Nanobody design against a DUF4377 domain-containing protein from Cytophagia

The nanobody covered a surface of strands and loops on its target, a DUF4377 domain-containing protein from Cytophagia. CDR1 lay near the middle of that surface, with CDR2 and CDR3 extending the contact to either side. All structures here were computed, and each verdict on binding is a prediction from a modelled interface, not a measurement.

Target sequence: MAKRAFLLLFFLLGSLSCSDNDIDIVEVEATVEDVRDVPGFEDCAWLLLFNGQQYKPSYLPPSYQEDGLQVRAKVELLTESASCNSSLELLRIEQIALAN

Starting nanobody: QVQLQESGGGLVQPGGSLRLSCAASGYTLSSFPMNWVRQAPGEGREWVSGIGGILGRTYYADSVKGRFTIARDNVKNTLYLLMDSLKSDDTAVYYCARFLINKAEKTADYYWGQGTQVTVSS

Predicted structure:
């Protein structure tokens, strides 16, 4: 029936529209850590510590590159691990500010 | 003290399947990223797969992508590695591991169990 084929196509388009809100952005309070002096992590440079674990930002703005700095950030957890260490989760900072 | 215990290894023919388990005591697995690493005879340890603590995103080394699946059962506090289409190159001792950097001591530590042997041979 032509109506059923049309409805299936319509439902597929609707499903795609519903899924564009699946961005996994998490708000965190984190500590910036300079790990260049930690053996095995020299190439990781700057990490964010939150929830008891370090994460690798794909980019940390230079104004936030201070060891021990407390920040509030909106981050997107990415689908690949950090190239400097495969056990580190890679994230993208979407927003960052000093924590008060 | 965190205690991790791996199990489920064994001898399997190429193309076969295994499910590894990792039981944890001393902390809740869902609170932290967890990893599977492996060590073949005479080799260093190789990262295999990871699962995130917040969103549970899963990560795989290119060598196992599409064949292995990491999963976590929060009710049983147990981490799994489902291994399909096994190859001889997958022969190794497999460890579940948590990793933590201690800035004050300038150390990066893996916390892992005793491991479980996987042997893939024809």

Numbering is sequential along each chain and follows no antibody scheme. Each step mutated the parent, the best nanobody up to that point.

Step 1 changed Lys103 to Tyr in CDR3, and the predicted hold on the target was far looser. The lysine had rested against target Glu33 and Asp34, hydrogen-bonded to the Asp34 backbone and formed a salt bridge with Asp67. The variant could not be placed reliably, but that acidic patch probably needed the positive charge.

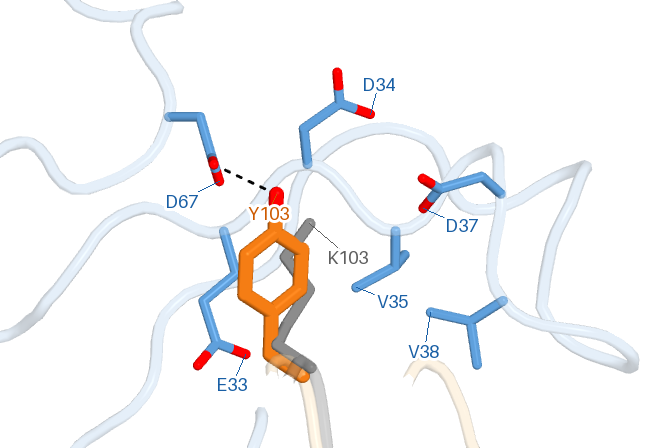
Lys103 to Tyr near target Glu33, Asp34 and Asp67, with the old side chain gray, the new one orange and target residues blue. Each close-up shows one of several predicted models, with close polar atoms joined by dashes; the text follows the consensus of the predictions, so the two can differ.

In step 2, the model indicated that Ile54 to Asn in CDR2 likely diminished binding greatly. The isoleucine had lain against target Val26 and Phe50. No dependable pose emerged, though a polar amide would be a poor partner for those hydrophobic side chains.

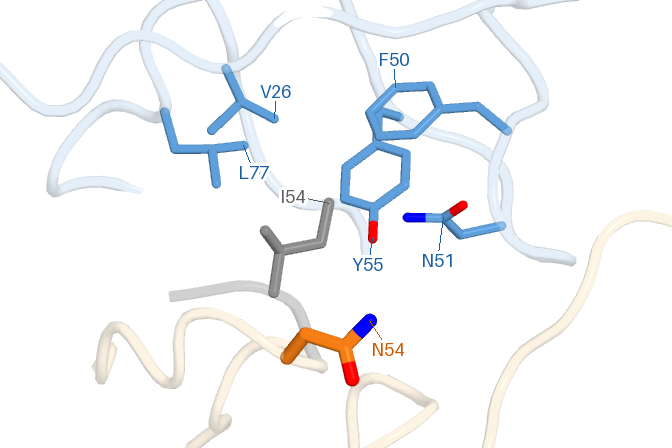
Ile54 to Asn, laid onto the parent's pose, near target Val26 and Phe50.

Predicted binding under step 3, Lys106 to Tyr in CDR3, was roughly preserved, and the parent was kept. Tyrosine still touched target Asp37 but lost the lysine's salt bridge to it, while binder Ile54 traded target Val26 for Tyr55. This salt bridge appeared to be replaceable.

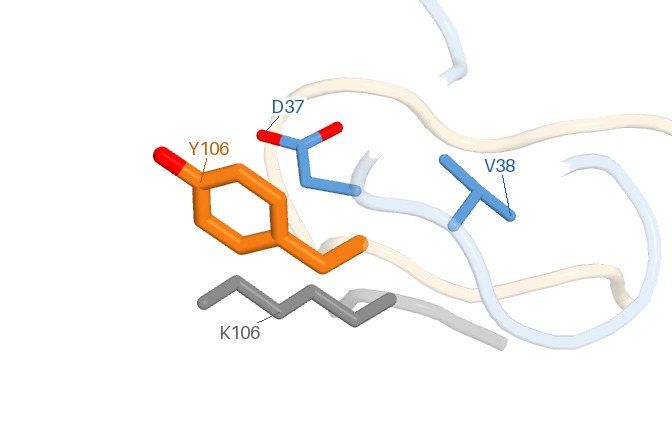
Lys106 to Tyr near target Asp37 and Val38, with the parent laid onto the new pose.

It would seem that step 4, Ile54 to Thr, left predicted affinity much lower. The variant's placement was uncertain. Threonine kept isoleucine's branching but was smaller and more polar, so branching alone apparently did not satisfy target Val26 and Phe50.

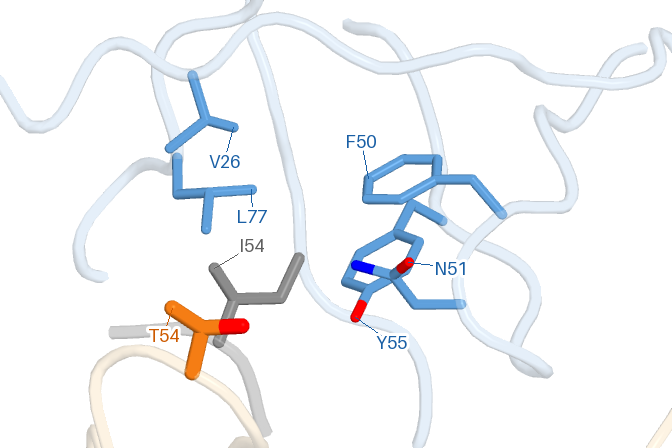
Ile54 to Thr near target Val26, Phe50 and Leu77.

Step 5 examined Ser31 to Thr, Tyr59 to Trp and Arg98 to Phe, one in each CDR. Modelled binding was diminished, with no trustworthy pose. Ser31 had only grazed target Asn51, but the tyrosine had hydrogen-bonded to target Glu89 and the Leu78 backbone, and the arginine to the target's Gly52 backbone. Removing those polar groups may have mattered, though no single mutation could be blamed.

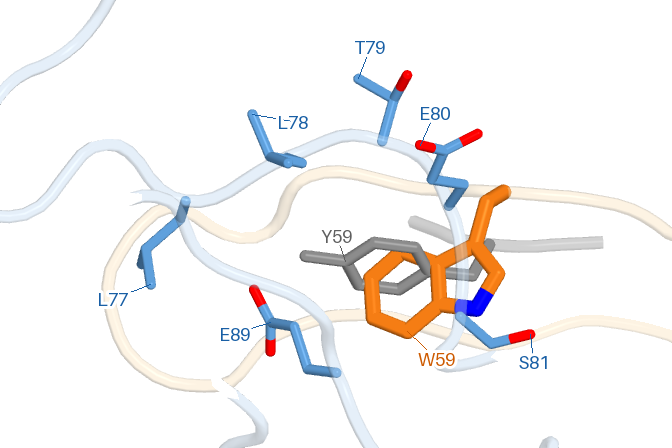
Tyr59 to Trp near target Leu78, Thr79, Glu80 and Glu89.

In step 6, the CDR3 variant combining Phe99 to Gln, Ile101 to Asp and Ala108 to Leu declined sharply in computed affinity. All three original residues had touched target Phe41, with the phenylalanine also reaching Ser87 and Leu88, and the isoleucine Val35 and Val38. The variant did not dock convincingly, plausibly because an amide and a charge suited this largely hydrophobic patch poorly.

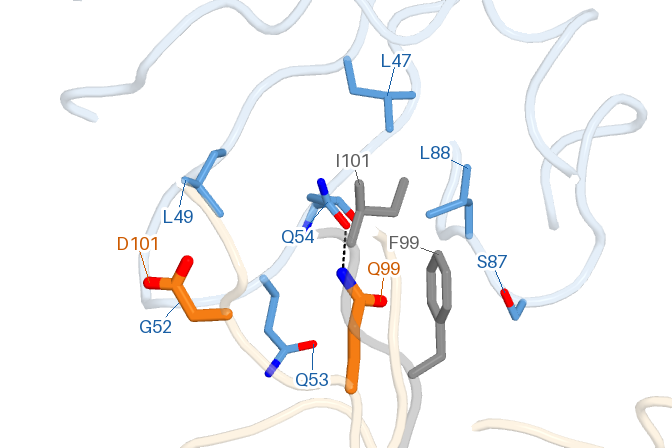
Phe99 to Gln and Ile101 to Asp near target Gln53, Gln54, Ser87 and Leu88.

Step 7 changed Arg98 to Leu alone, and the predicted hold was much looser. Leucine's side chain could not donate the hydrogen bond to the backbone of target Gly52. Without a reliable pose that explanation remained an inference, though it also fitted the phenylalanine in step 5.

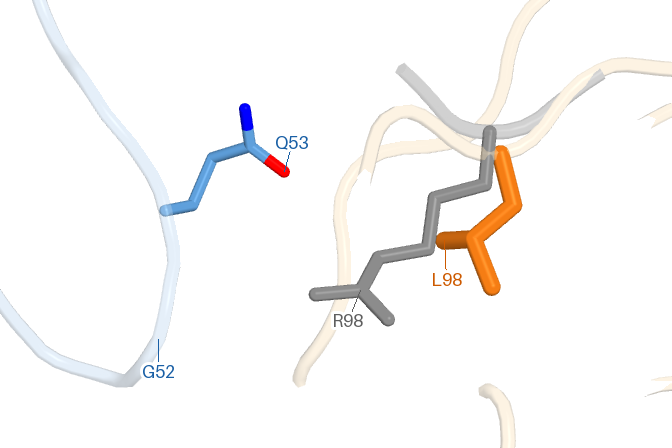
Arg98 to Leu, laid onto the parent's pose, near target Gly52 and Gln53.

According to the model, step 8, Ile101 to Leu, likely weakened binding. The isoleucine had fitted among target Val35, Val38, Phe41 and Gln54, with its backbone hydrogen-bonded to Gln54. The similarly hydrophobic leucine gave no settled pose, suggesting that shape also counted here.

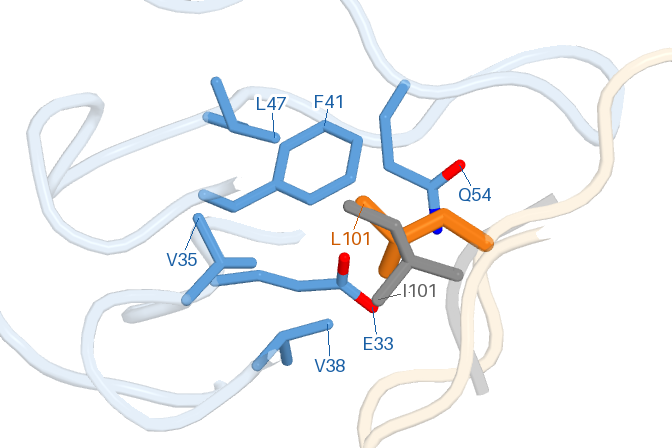
Ile101 to Leu near target Val35, Val38, Phe41 and Gln54.

Predicted binding under step 9, Arg57 to Tyr in CDR2, was improved. Arginine had formed a salt bridge with target Asp24 and touched Leu77. Tyrosine hydrogen-bonded to Asp24 and lay against both Leu77 and Leu78, so the ring probably added packing while retaining a polar link. This variant became the parent.

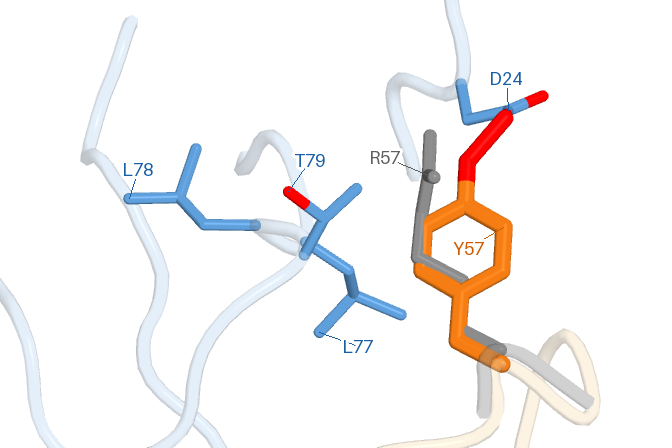
Arg57 to Tyr near target Asp24, Leu77 and Leu78.

Step 10, with Phe32 to Trp in CDR1, Ile54 to Val in CDR2 and Leu100 to Asp in CDR3, appeared to leave computed affinity far lower. In the parent, the phenylalanine had touched target Gly52, the isoleucine had met target Val26, Phe50 and Leu77, and the leucine had made only glancing contact. With no credible pose, the effects of added bulk, reduced packing and new charge could not be separated.

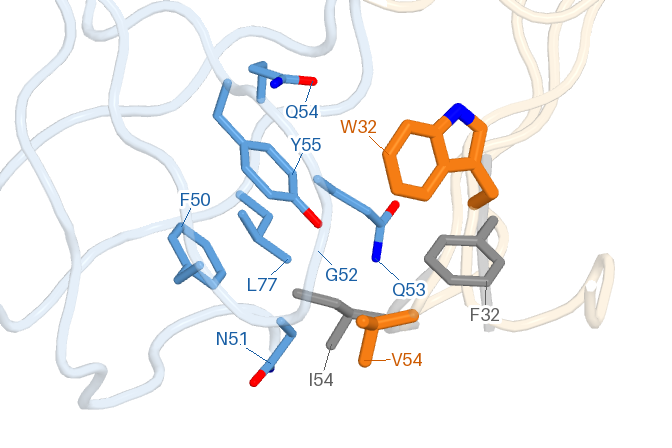
Ile54 to Val and Phe32 to Trp near target Phe50, Gly52 and Leu77.

Step 11 examined Leu100 to Phe, and predicted binding was essentially unaffected. Where leucine had skimmed target Gly52, Gln53 and Gln54, the ring settled against Gly52 and Gln54, and binder Ile54 also reached target Tyr55. The added contacts brought no clear benefit, and the parent stayed.

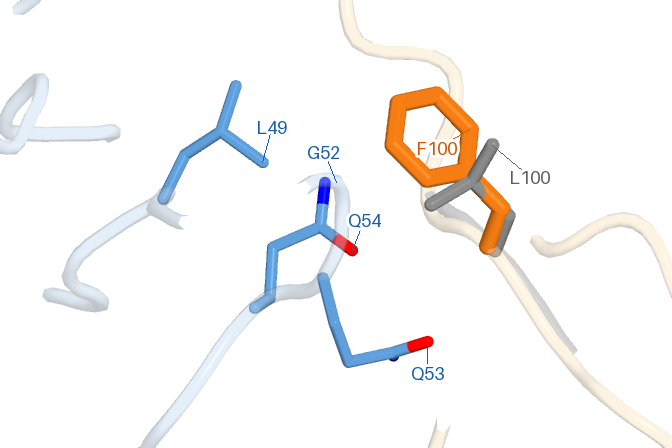
Leu100 to Phe near target Gly52, Gln53 and Gln54.

In step 12, the variant with Phe32 to His, Tyr57 to Ser and Ile101 to Val fell far below the parent in computed affinity. Its pose was unresolved. Every replacement was smaller, so packing may have thinned at target Gly52, at Leu77 and Leu78, and around Phe41.

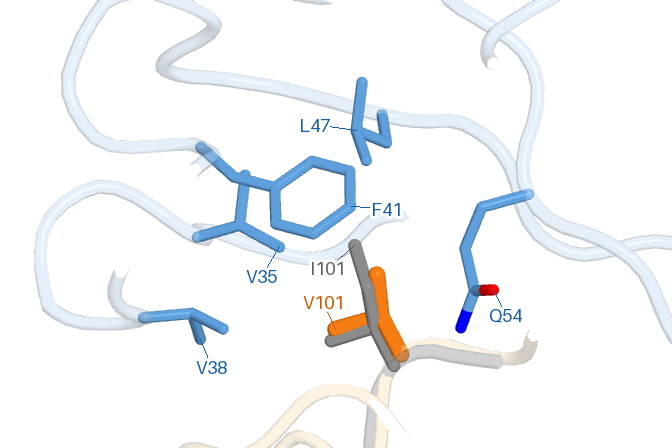
Ile101 to Val near target Val35, Val38 and Phe41.

Step 13 changed Leu55 to Gly and Tyr57 to Arg in CDR2, along with Phe99 to Ser. The predicted hold was far looser. Glycine lost the leucine's contacts with target Asp24 and Leu77, and arginine touched Leu77 without recovering its earlier salt bridge. Serine kept the backbone hydrogen bond to target Gln53 and added a bond to Ser87, but gave up Phe41 and Leu88. Lost packing in both loops was a likely cause.

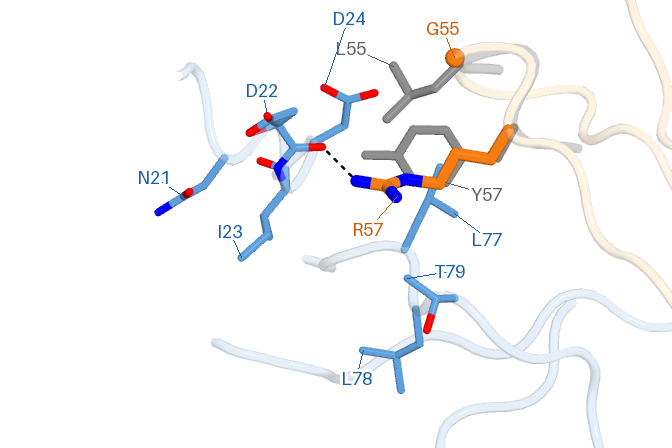
Tyr57 to Arg and Leu55 to Gly near target Asp24, Leu77 and Leu78.

By the model's account, step 14, Pro33 to Lys in CDR1 with Phe99 to Leu and Leu100 to Phe, likely enhanced binding. Proline had simply rested on target Gln53. Lysine bonded to Gln53 through its backbone, hydrogen-bonded to the backbones of target Ser86 and Ser87, and lay against Ser87 and Glu89. Binder Leu99 kept the phenylalanine's contacts, while Phe100 met target Gly52 and Gln54, as it had without benefit in step 11. The lysine's bonds offered a plausible explanation, but that mutation was never tested alone. All three passed into the new parent.

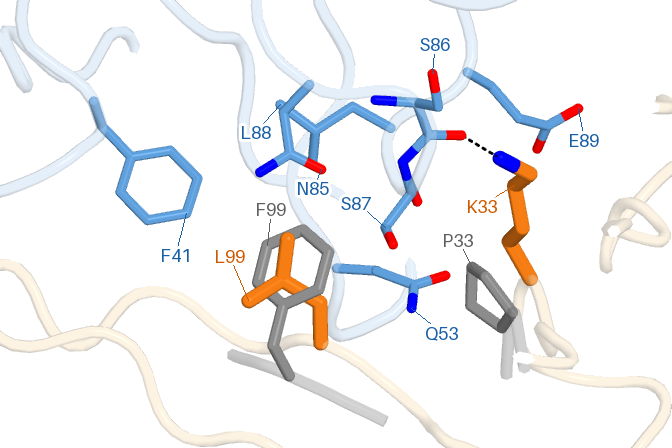
Phe99 to Leu and Pro33 to Lys near target Phe41, Gln53, Ser86 and Ser87.

Predicted binding under step 15, Lys33 to Phe, Leu55 to Asn and Leu99 to Ser, was severely impaired. Phenylalanine lost the hydrogen bonds to target Ser86 and Ser87, asparagine left target Asp24 and Leu77 for Glu89, and serine merely brushed target Gln53. The nanobody shifted, and its Tyr57 lost target Asp24 and Leu77, so the disruption spread beyond the mutated sites.

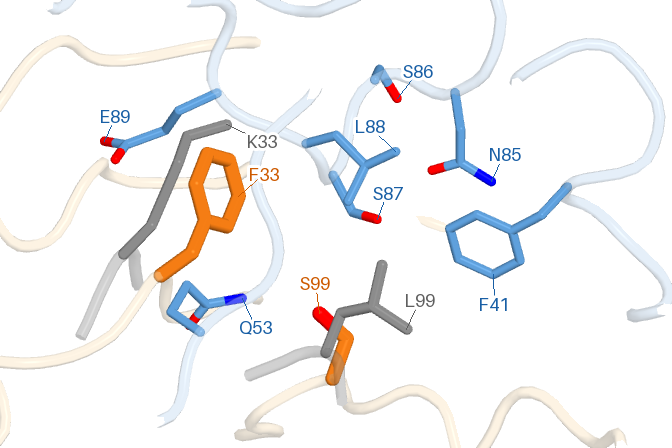
Lys33 to Phe and Leu99 to Ser near target Gln53, Ser86 and Ser87.

It would seem that step 16, Leu99 to Asn, left modelled affinity much lower. Asparagine retained the backbone hydrogen bond to target Gln53 and gained a bond to Ser87, but no longer packed against Phe41, Ser87 or Leu88. Gains elsewhere, including binder Phe100 against target Leu49, did not compensate. This single mutation suggested that position 99 needed hydrophobic bulk, in keeping with the earlier glutamine and serine variants.

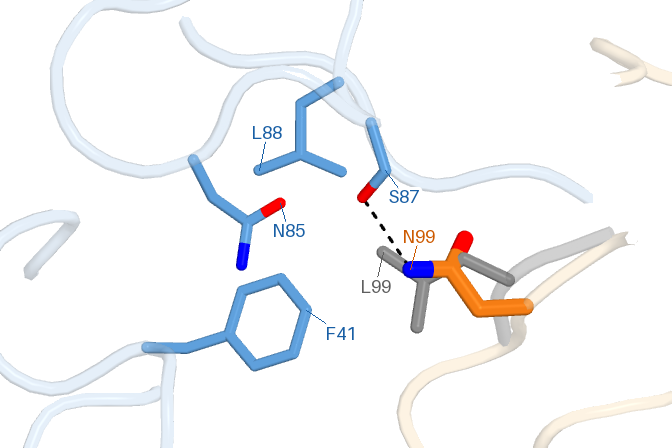
Leu99 to Asn near target Phe41, Ser87 and Leu88.

The best design came from step 14 and carried Pro33 to Lys, Arg57 to Tyr, Phe99 to Leu and Leu100 to Phe. Its predicted binding was far better than that of the starting nanobody, although its interface was modelled with only moderate confidence.

Final nanobody: QVQLQESGGGLVQPGGSLRLSCAASGYTLSSFKMNWVRQAPGEGREWVSGIGGILGYTYYADSVKGRFTIARDNVKNTLYLLMDSLKSDDTAVYYCARLFINKAEKTADYYWGQGTQVTVSS

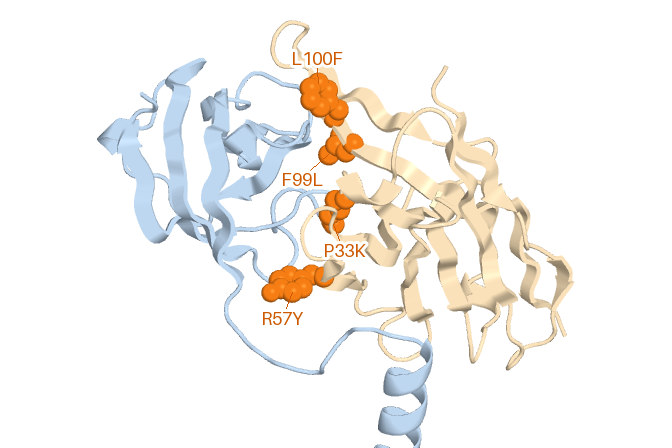
The final complex, with the target pale blue, the binder pale orange and side chains that differ from the start as orange spheres.

Overall, the predictions favored hydrophobic side chains on two target patches. Around target Phe41, they favored Leu or Phe at binder position 99 and Ile at 101. Around target Phe50 and Leu77, they favored Ile at binder position 54 and Tyr over Arg at 57. The preferred polar anchors were binder Arg98 at the target's Gly52 backbone, binder Lys103 at the acidic patch containing target Asp67 and, less certainly, binder Lys33 at target Ser86 and Ser87. Binder Phe32, Leu55 and Tyr59 seemed worth keeping, though they were mutated only in combinations, while positions 100 and 106 each tolerated an aromatic ring. The predictions went against polar residues at binder positions 54 and 99, even a conservative reshaping of Ile101, and the removal of Arg98 or Lys103.